# Mutating a minibinder against a Rap1a domain protein

The target is a Rap1a immunity protein domain-containing protein from Sphingomonadaceae.

Target sequence: MKVRYIVTIAVFCSASAASASMNAQLFYAKAVALEKKGMGAMLSKDLKPVMNEMKASGAAVKAENEAAKKLGSPLYCPPAKSGSMNSKQLLALFGAIPESRRKTINVQTAWKEILVKKFPC

Starting binder: SEEELIERIKLAGEFFREFADGFSPEEIKASFRAAGRILERAGFSPRIRRRMRRFLARVDRGDFDLDDEEDVERLFADFERAFEED

The two are predicted to dock like this:
């Protein structure tokens, strides 16, 4: 009961904030395709939306954790060194999420879940 | 327009830099050579094309240690500078 109640509240809040965030499966597929292109990505119309999503979702998750830290309850605890995870590592972790789950959540939610699992307090 | 293409090139550089750790020095060089070929066909001004060719010559002669993370960061920074208005 407690776990389902907490998850329901988190999902509901994430859904409210996610009206602007890209679907995680759509983002993943586009990001993988861009990665394979290297600098050829300059020719892809997907480049700007994917980069904007990465910046926005990364900043949003970081801001949420900073707010939680000020309240004494951080959501995740990254290593002291900045650059705890590069974009290639992050994208691989997106790929590790089951495809059915990626289809049902947005990038911001997926990003937060990855960091919470990888860097537990 | 030239401004829009420069924006796309800078975004592509930012994106590729985010994944640079996963590429070999040879793959990084190949990607920038491919970018150079695209830029030669894109109709950029002679000034931008000369700066890009000079940048690529630096890459080819080994001015960057592509096994060194700081030099890889410098590589991407110098690439972006080739498109600046100074």
């Amino acid at each position: 009961m407690k776990v389902r109640y907490i998850v329901t509240i988190a999902v509901f809040c994430s859904a409210s904030a996610a009206s602007a965030s890209m679907n995680a499966q759509l983002f993943y597929a586009k990001a993988v395709a861009l990665e394979k292109k290297g600098m050829g990505a300059m020719l892809s119309k997907d480049l700007k939306p994917v980069m904007n999503e990465m910046k926005a979702s990364g900043a949003a998750v970081k801001a949420e954790n900073e707010a939680a830290k000020k309240l004494g309850s951080p959501l995740y605890c990254p290593p002291a060194k900045s650059g705890s995870m590069n974009s290639k590592q992050l994208l691989a972790l997106f790929g590790a999420i089951p495809e059915s789950r990626r289809k049902t959540i947005n990038v911001q939610t997926a990003w937060k879940e990855i960091l919470v699992k990888k860097f537990p307090c | 327009s030239e401004e829009e293409l420069i924006e796309r090139i800078k975004l592509a550089g930012e994106f590729f830099r985010e994944f640079a750790d996963g590429f070999s020095p040879e793959e990084i060089k190949a990607s920038f050579r491919a970018a150079g070929r695209i830029l030669e066909r894109a109709g950029f001004s002679p000034r931008i094309r000369r700066r890009m060719r000079r940048f690529l010559a630096r890459v080819d002669r080994g001015d960057f240690d592509l096994d060194d993370e700081e030099d890889v960061e410098r590589l991407f920074a110098d690439f972006e500078r080739a498109f600046e208005e100074d």

All structures and outcomes here are computed predictions, and none has been confirmed by experiment.

## Design 1

Binder Glu18 rests against target Ser87. What does Glu18Ser do?

Result: Predicted binding is essentially unchanged, and the starting binder remains the running best. A backbone hydrogen bond from Ser18 to target Ser87 may offset the lost packing.

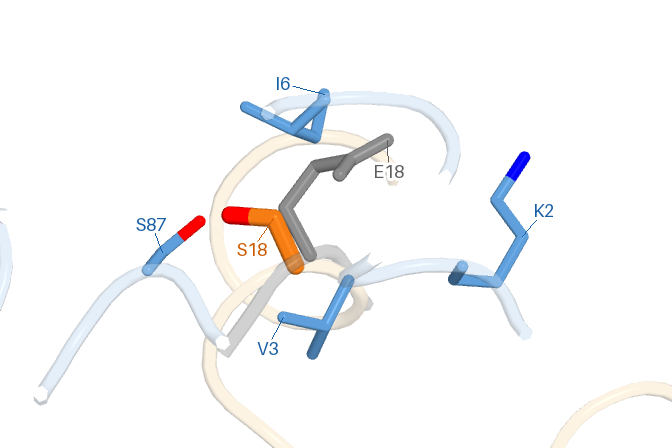
Glu18Ser, with the old binder overlaid on the new pose: old side chain gray, new one orange, and target Lys2, Val3, Ile6 and Ser87 blue. The close-ups each come from a single predicted structure, whose polar contacts are dashed; only those that persist from model to model count as bonds in the text.

## Design 2

Binder Ala12 touches target Ala41 and Met42; Phe15 touches target Leu34, Glu35, Leu47 and Met51; Phe16 touches target Gly38 and Met39. How does Ala12Ser/Phe15Tyr/Phe16Leu fare?

Result: It underperforms in silico and is dropped. No reliable pose emerges. New hydroxyls may suit this greasy surface poorly, but no single mutation can be blamed.

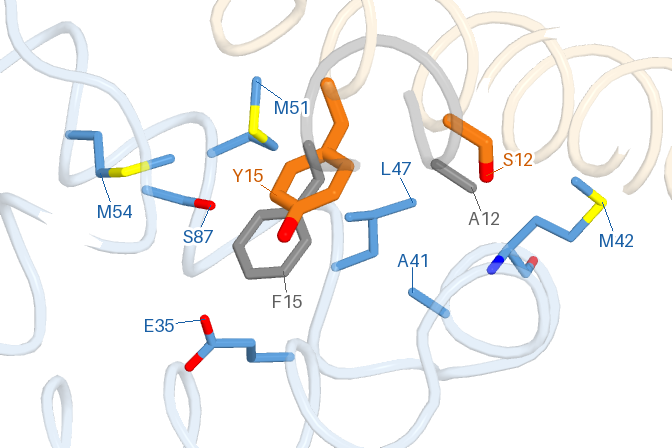
Phe15Tyr and Ala12Ser with target Glu35, Ala41, Met42, Leu47 and Met51.

## Design 3

Binder Ser31, on helix 2, touches target Met39 and hydrogen-bonds to its backbone. What follows from Ser31Gln?

Result: Predicted binding is improved, making this the running best. Gln31 keeps the hydrogen bond without the packing, and binder Phe16 loses target Gly38, so the contacts do not explain the gain.

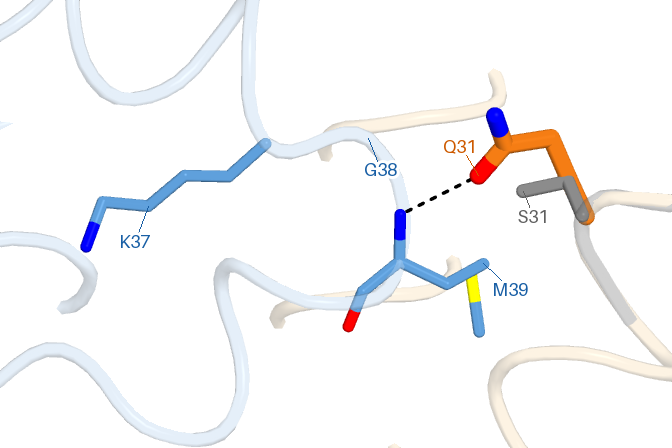
Ser31Gln with target Lys37, Gly38 and Met39, the old binder overlaid on the new pose.

## Design 4

Binder Phe15, on helix 1, nestles among target Leu34, Glu35, Leu47 and Met51. What happens with Phe15Val?

Result: It is predicted to diminish binding greatly, so Phe15 stays. The binder cannot be placed with confidence; valine is probably too small to fill this largely hydrophobic pocket.

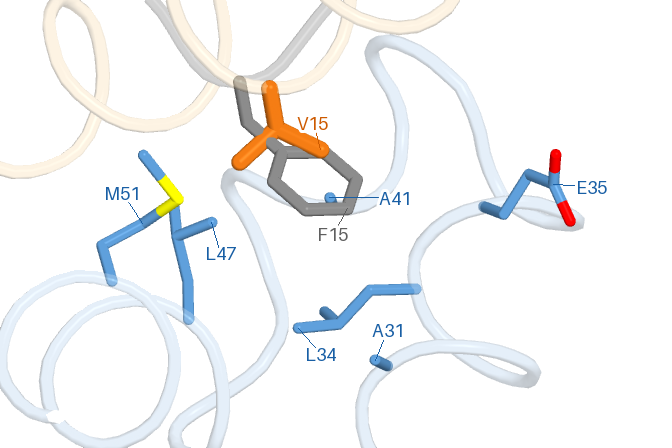
Phe15Val with target Leu34, Glu35, Leu47 and Met51.

## Design 5

Binder Phe16 lies against target Met39. How does Phe16Gln compare?

Result: Predicted binding is sharply reduced, and Phe16 stays. Gln16 touches target Gly38 and Met39 and hydrogen-bonds to the Gly38 backbone, but a polar amide may be a poor partner for methionine.

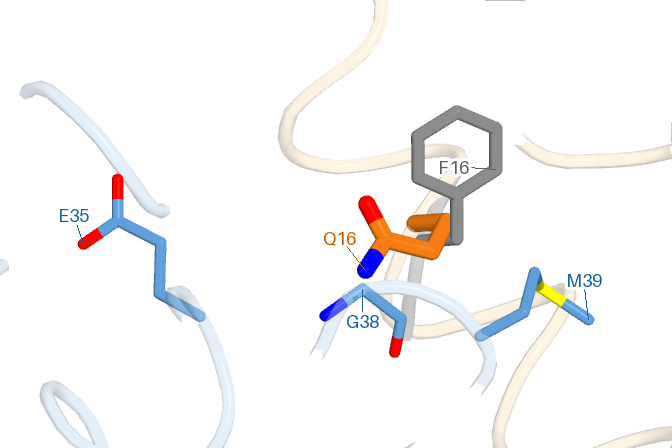
Phe16Gln with target Glu35, Gly38 and Met39.

## Design 6

Binder Asp21 grazes target Asn86, Gln31 hydrogen-bonds to the backbone of target Met39, and Glu69 makes no lasting contact. What does Asp21Ser/Gln31Met/Glu69Asp do?

Result: It underperforms badly in silico and is discarded. The pose is uncertain. Losing the amide at position 31 may matter, though that mutation is not isolated.

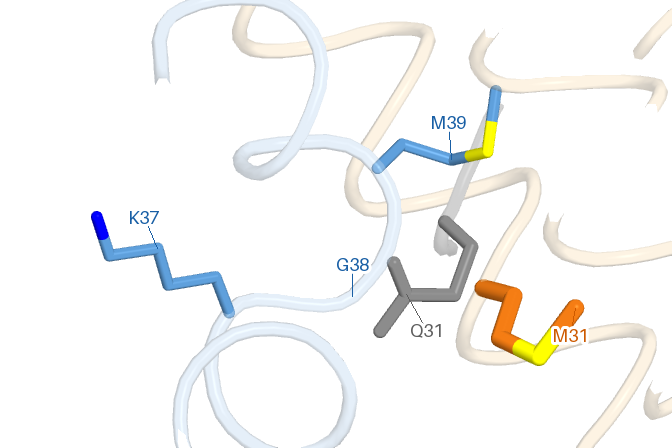
Gln31Met with target Lys37, Gly38 and Met39.

## Design 7

Binder Arg17, on helix 1, has no consistent partner on the target. What comes of Arg17Gln?

Result: Predicted binding is reduced, so Arg17 stays. Gln17 brushes target Val3 and binder Ile9 gains packing against target Met42, neither of which explains the loss.

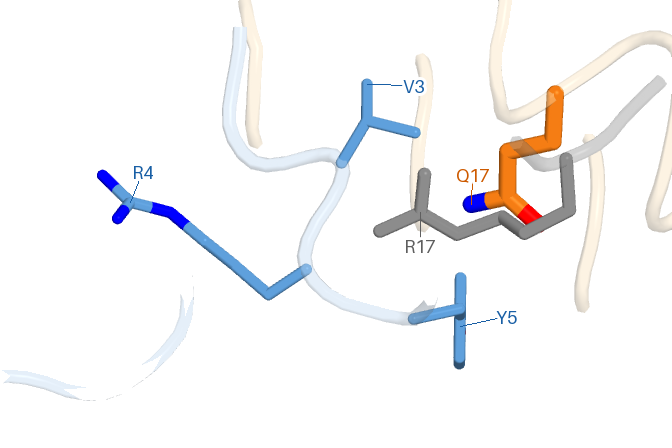
Arg17Gln with target Val3, Arg4 and Tyr5.

## Design 8

Binder Arg8 hydrogen-bonds to the target backbone at Met42 and Leu43. How does Arg8Asn fare?

Result: It outperforms the running best in silico and replaces it. Asn8 bonds to the target backbone at Met42 and Ser44. Its shorter side chain may cost less flexibility to hold in place.

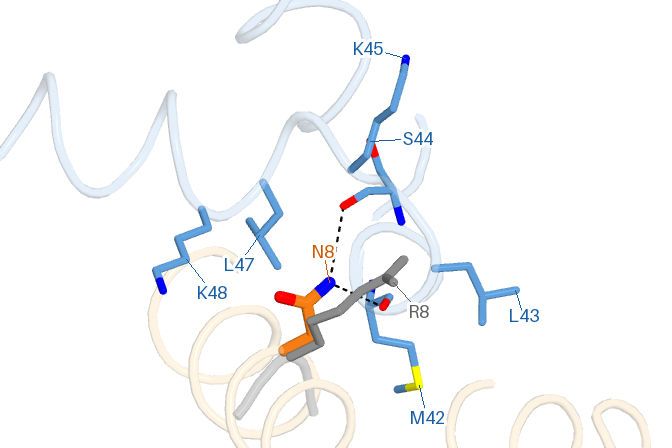
Arg8Asn with target Met42, Leu43 and Ser44.

## Design 9

Binder Phe16 still leans on target Met39. What is the effect of adding a hydroxyl through Phe16Tyr?

Result: Predicted binding is greatly reduced, and the mutation is set aside. Tyr16 touches both target Gly38 and Met39, so its contacts give no clear reason.

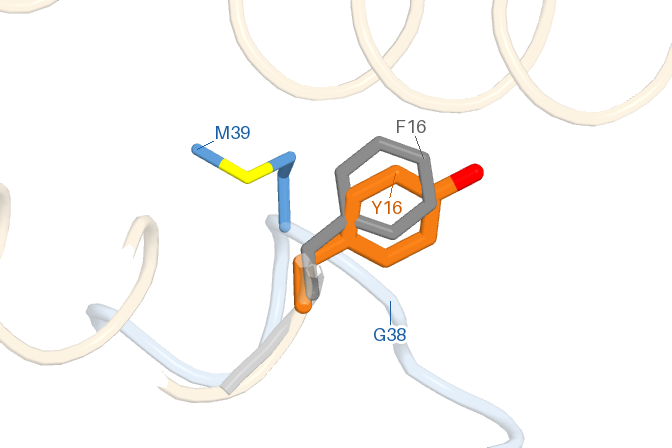
Phe16Tyr with target Gly38 and Met39.

## Design 10

Binder Ala12 sits against target Met42, Asp21 hydrogen-bonds to target Asn86, and Phe32 touches target Met39. What does Ala12Gln/Asp21Glu/Phe32Tyr do?

Result: It is predicted to diminish binding severely and is dropped. No dependable pose is found. Glutamine may crowd position 12, although either other mutation could contribute.

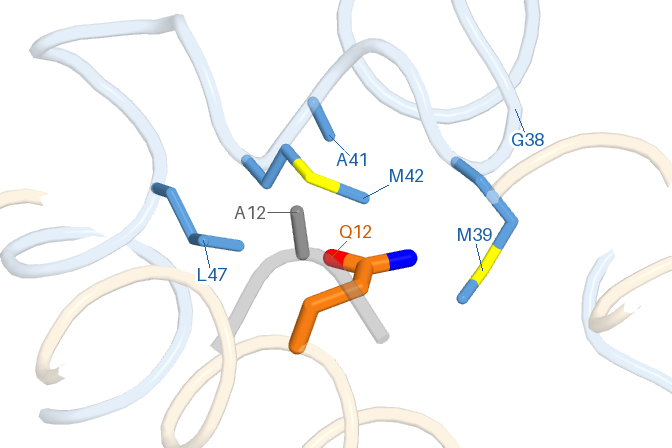
Ala12Gln with target Gly38, Met39, Ala41, Met42 and Leu47.

## Design 11

Binder Gly13 only just reaches target Met39. What happens with Gly13Ala?

Result: It underperforms in silico, so Gly13 stays. Ala13 meets target Met39, and binder Ala12 and Gln31 gain packing. However, target Met42 loses its hydrogen bond with binder Asn8 and its contact with binder Leu39, suggesting that the methyl group shifts the fit.

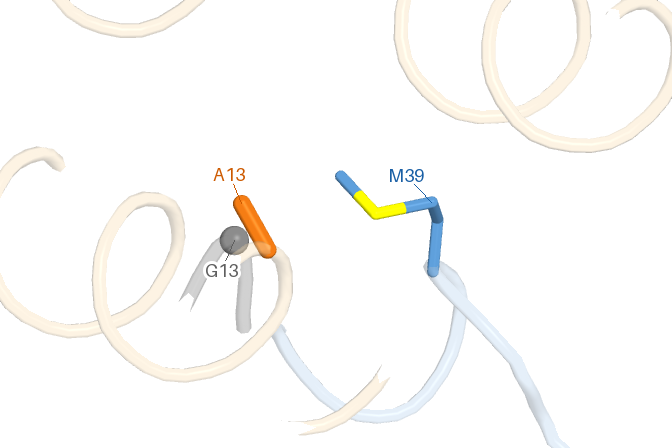
Gly13Ala with target Met39.

## Design 12

Binder Glu18 touches and hydrogen-bonds to target Ser87, while Ala35 rests on target Met39. How does Glu18Asp/Ala35Glu compare?

Result: Predicted binding is much reduced, and neither mutation is kept. Asp18 engages target Asn86 and Ser87; Glu35 touches target Met39 and Met42 and bonds to the Gly40 backbone. Placing a charge among methionines may cost more than these contacts return.

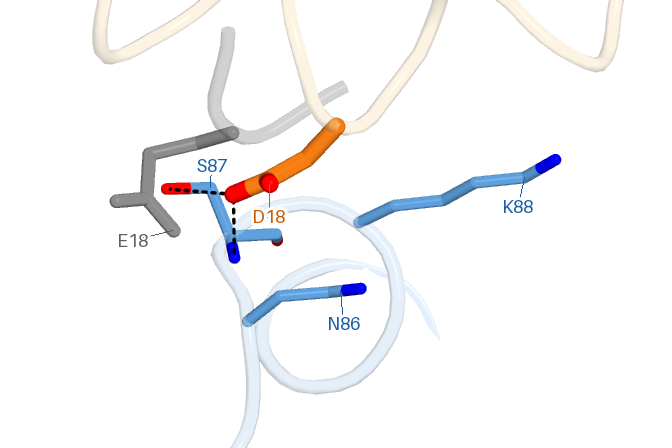
Glu18Asp with target Asn86, Ser87 and Lys88.

## Design 13

Binder Ile9 skims target Met42, while binder Leu5 and Ala34 lack stable target contacts. What follows from Leu5Met/Ile9Ala/Ala34Leu?

Result: It is predicted to boost binding and becomes the running best. Ala9 settles against target Met42, Met5 brushes target Met42 and Leu43, and binder Leu34 grazes target Lys37, Met39 and Gly40. Together they may fit more closely around the target's methionines.

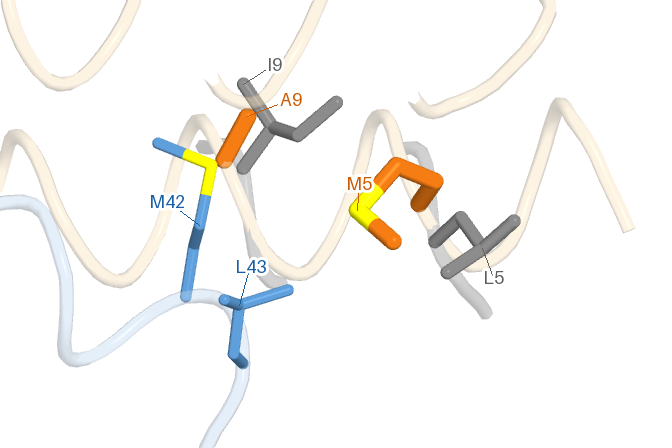
Ile9Ala and Leu5Met with target Met42 and Leu43.

## Design 14

Binder Phe16 contacts target Met39, and Glu18 touches and hydrogen-bonds to target Ser87. What does Phe16Leu/Glu18Gly do?

Result: Predicted binding is improved, and both mutations carry forward. Leu16 keeps target Met39, while Gly18 forms a backbone-to-backbone hydrogen bond with target Lys88. Binder Leu11 and Glu14 gain target Met51, and binder Phe32 gains target Met39. Smaller side chains may let helix 1 sit closer, though neither mutation is isolated.

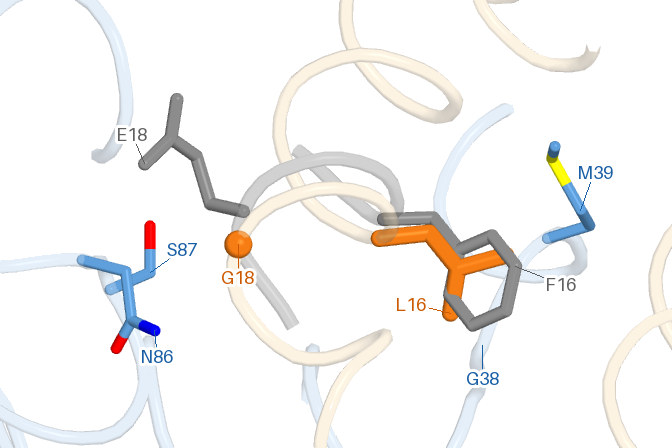
Glu18Gly and Phe16Leu with target Gly38, Met39, Asn86 and Ser87.

## Design 15

Binder Glu7 and Glu14 form salt bridges with target Lys48 and Lys55, respectively. Glu14 also touches target Met51, and Leu16 touches target Met39. How does Glu7Gln/Glu14Ile/Leu16Ala fare?

Result: It underperforms in silico and is discarded. Ile14 retains target Met51, but both salt bridges vanish and Ala16 scarcely reaches target Met39. Any of these losses could be responsible.

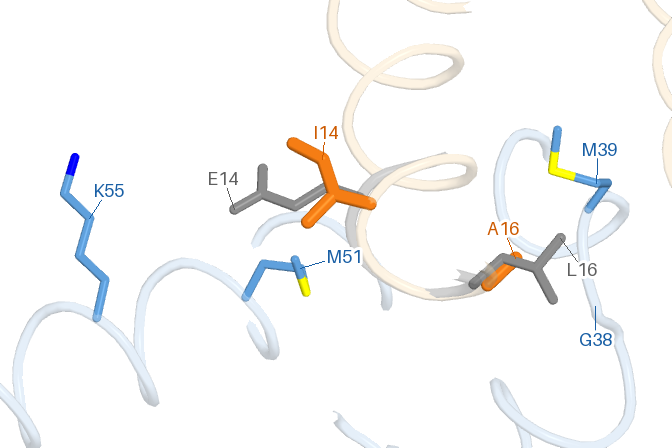
Glu14Ile and Leu16Ala with target Gly38, Met39, Met51 and Lys55.

## Design 16

Binder Leu16 lies against target Met39. What comes of Leu16Tyr?

Result: Predicted binding is about unchanged, and the running best stands. Tyr16 covers target Gly38 and Met39, and binder Phe15 gains target Met54, perhaps balancing the loss of Met39 contacts by binder Phe32 and Leu34. The contrast with design 9 suggests that tyrosine's effect depends on what it replaces and what surrounds it.

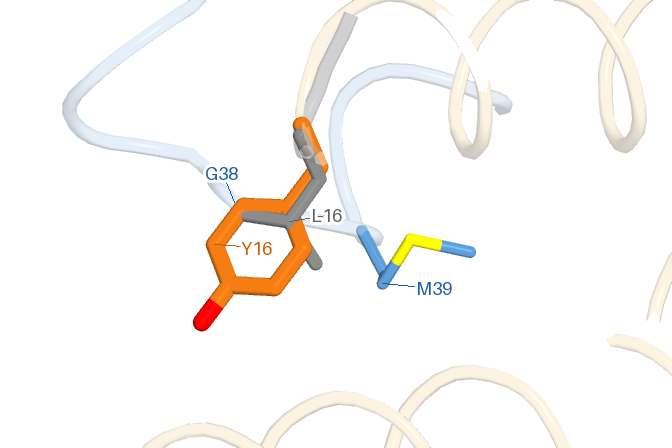
Leu16Tyr with target Gly38 and Met39.

## Design 17

Binder Ala9 touches target Met42, and Phe19 lies among target Glu35, Ser87, Lys88 and Leu91. What happens with Ala9Arg/Phe19Glu?

Result: It is predicted to diminish binding greatly and is dropped. Arg9 keeps target Met42. Glu19 gains hydrogen bonds but loses target Leu91 and sits near the like charge of target Glu35. Repulsion and lost aromatic packing are plausible causes, though Arg9 may contribute.

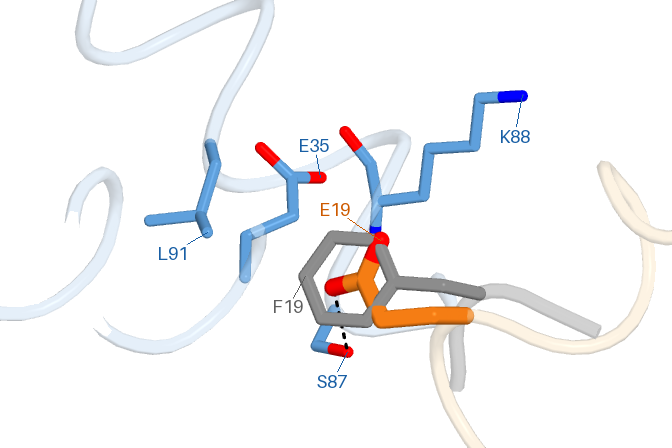
Phe19Glu with target Glu35, Ser87, Lys88 and Leu91.

## Design 18

Binder Leu16 touches target Met39, while binder loop residues Phe23 and Phe44 make no persistent target contact. What does Leu16Tyr/Phe23Lys/Phe44Leu do?

Result: It outperforms the running best in silico and is kept. Lys23 forms a salt bridge with target Glu35, Tyr16 covers target Gly38 and Met39, and Leu44 remains unengaged. Binder Phe15 gains target Ala31 and Met54. Since Leu16Tyr alone is neutral, the salt bridge is a likely contributor, although it is not isolated.

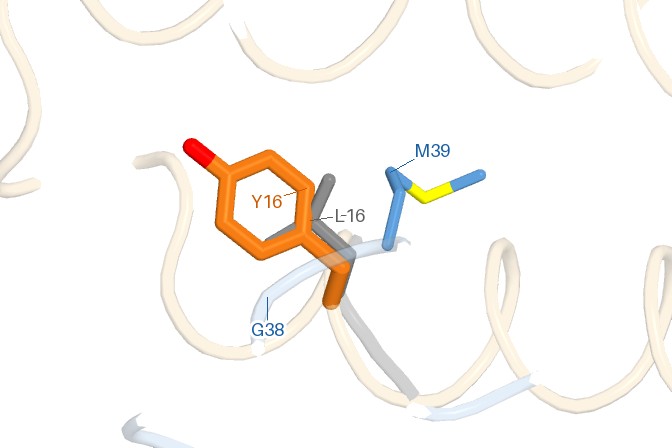
Leu16Tyr with target Gly38 and Met39.

## The overall best

Design 18 far outperforms the starting binder in silico, with a confidently predicted interface. It carries Leu5Met/Arg8Asn/Ile9Ala/Phe16Tyr/Glu18Gly/Phe23Lys/Ser31Gln/Ala34Leu/Phe44Leu.

Final sequence: SEEEMIENAKLAGEFYRGFADGKSPEEIKAQFRLAGRILERAGLSPRIRRRMRRFLARVDRGDFDLDDEEDVERLFADFERAFEED

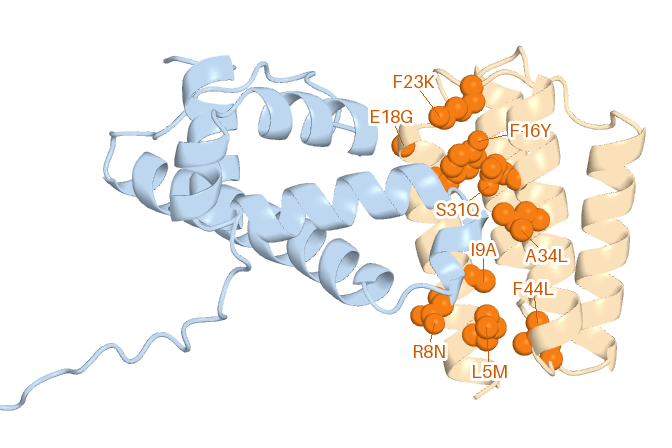
The final complex, with the target pale blue, the binder pale orange and side chains that differ from the start as orange spheres.

## What this target wants

The predictions favor a hydrophobic face on binder helix 1. Phe15 fills the pocket around target Leu34, Leu47 and Met51, with binder Leu11 alongside, and Phe19 reaches target Leu91. Binder Ala9, Ala12, Ala35, Ile38, Leu39 and Phe79 give target Met39 and Met42 nonpolar surroundings. Binder position 16 appears to need a sizeable side chain with a nonpolar surface, though tyrosine suits it only in some settings.

Around this core, the predictions favor amides at binder positions 8 and 31 and glycine at 13. The best design also has Gly18 bonded to the target backbone and pairs binder Glu7, Glu14 and Lys23 with target Lys48, Lys55 and Glu35, respectively.

The predictions disfavor shrinking binder Phe15 or placing glutamine at 16 or 17. Less certainly, because the mutations come in groups, they disfavor polar residues at 12, acids at 19 or 35, and removal of the salt bridges.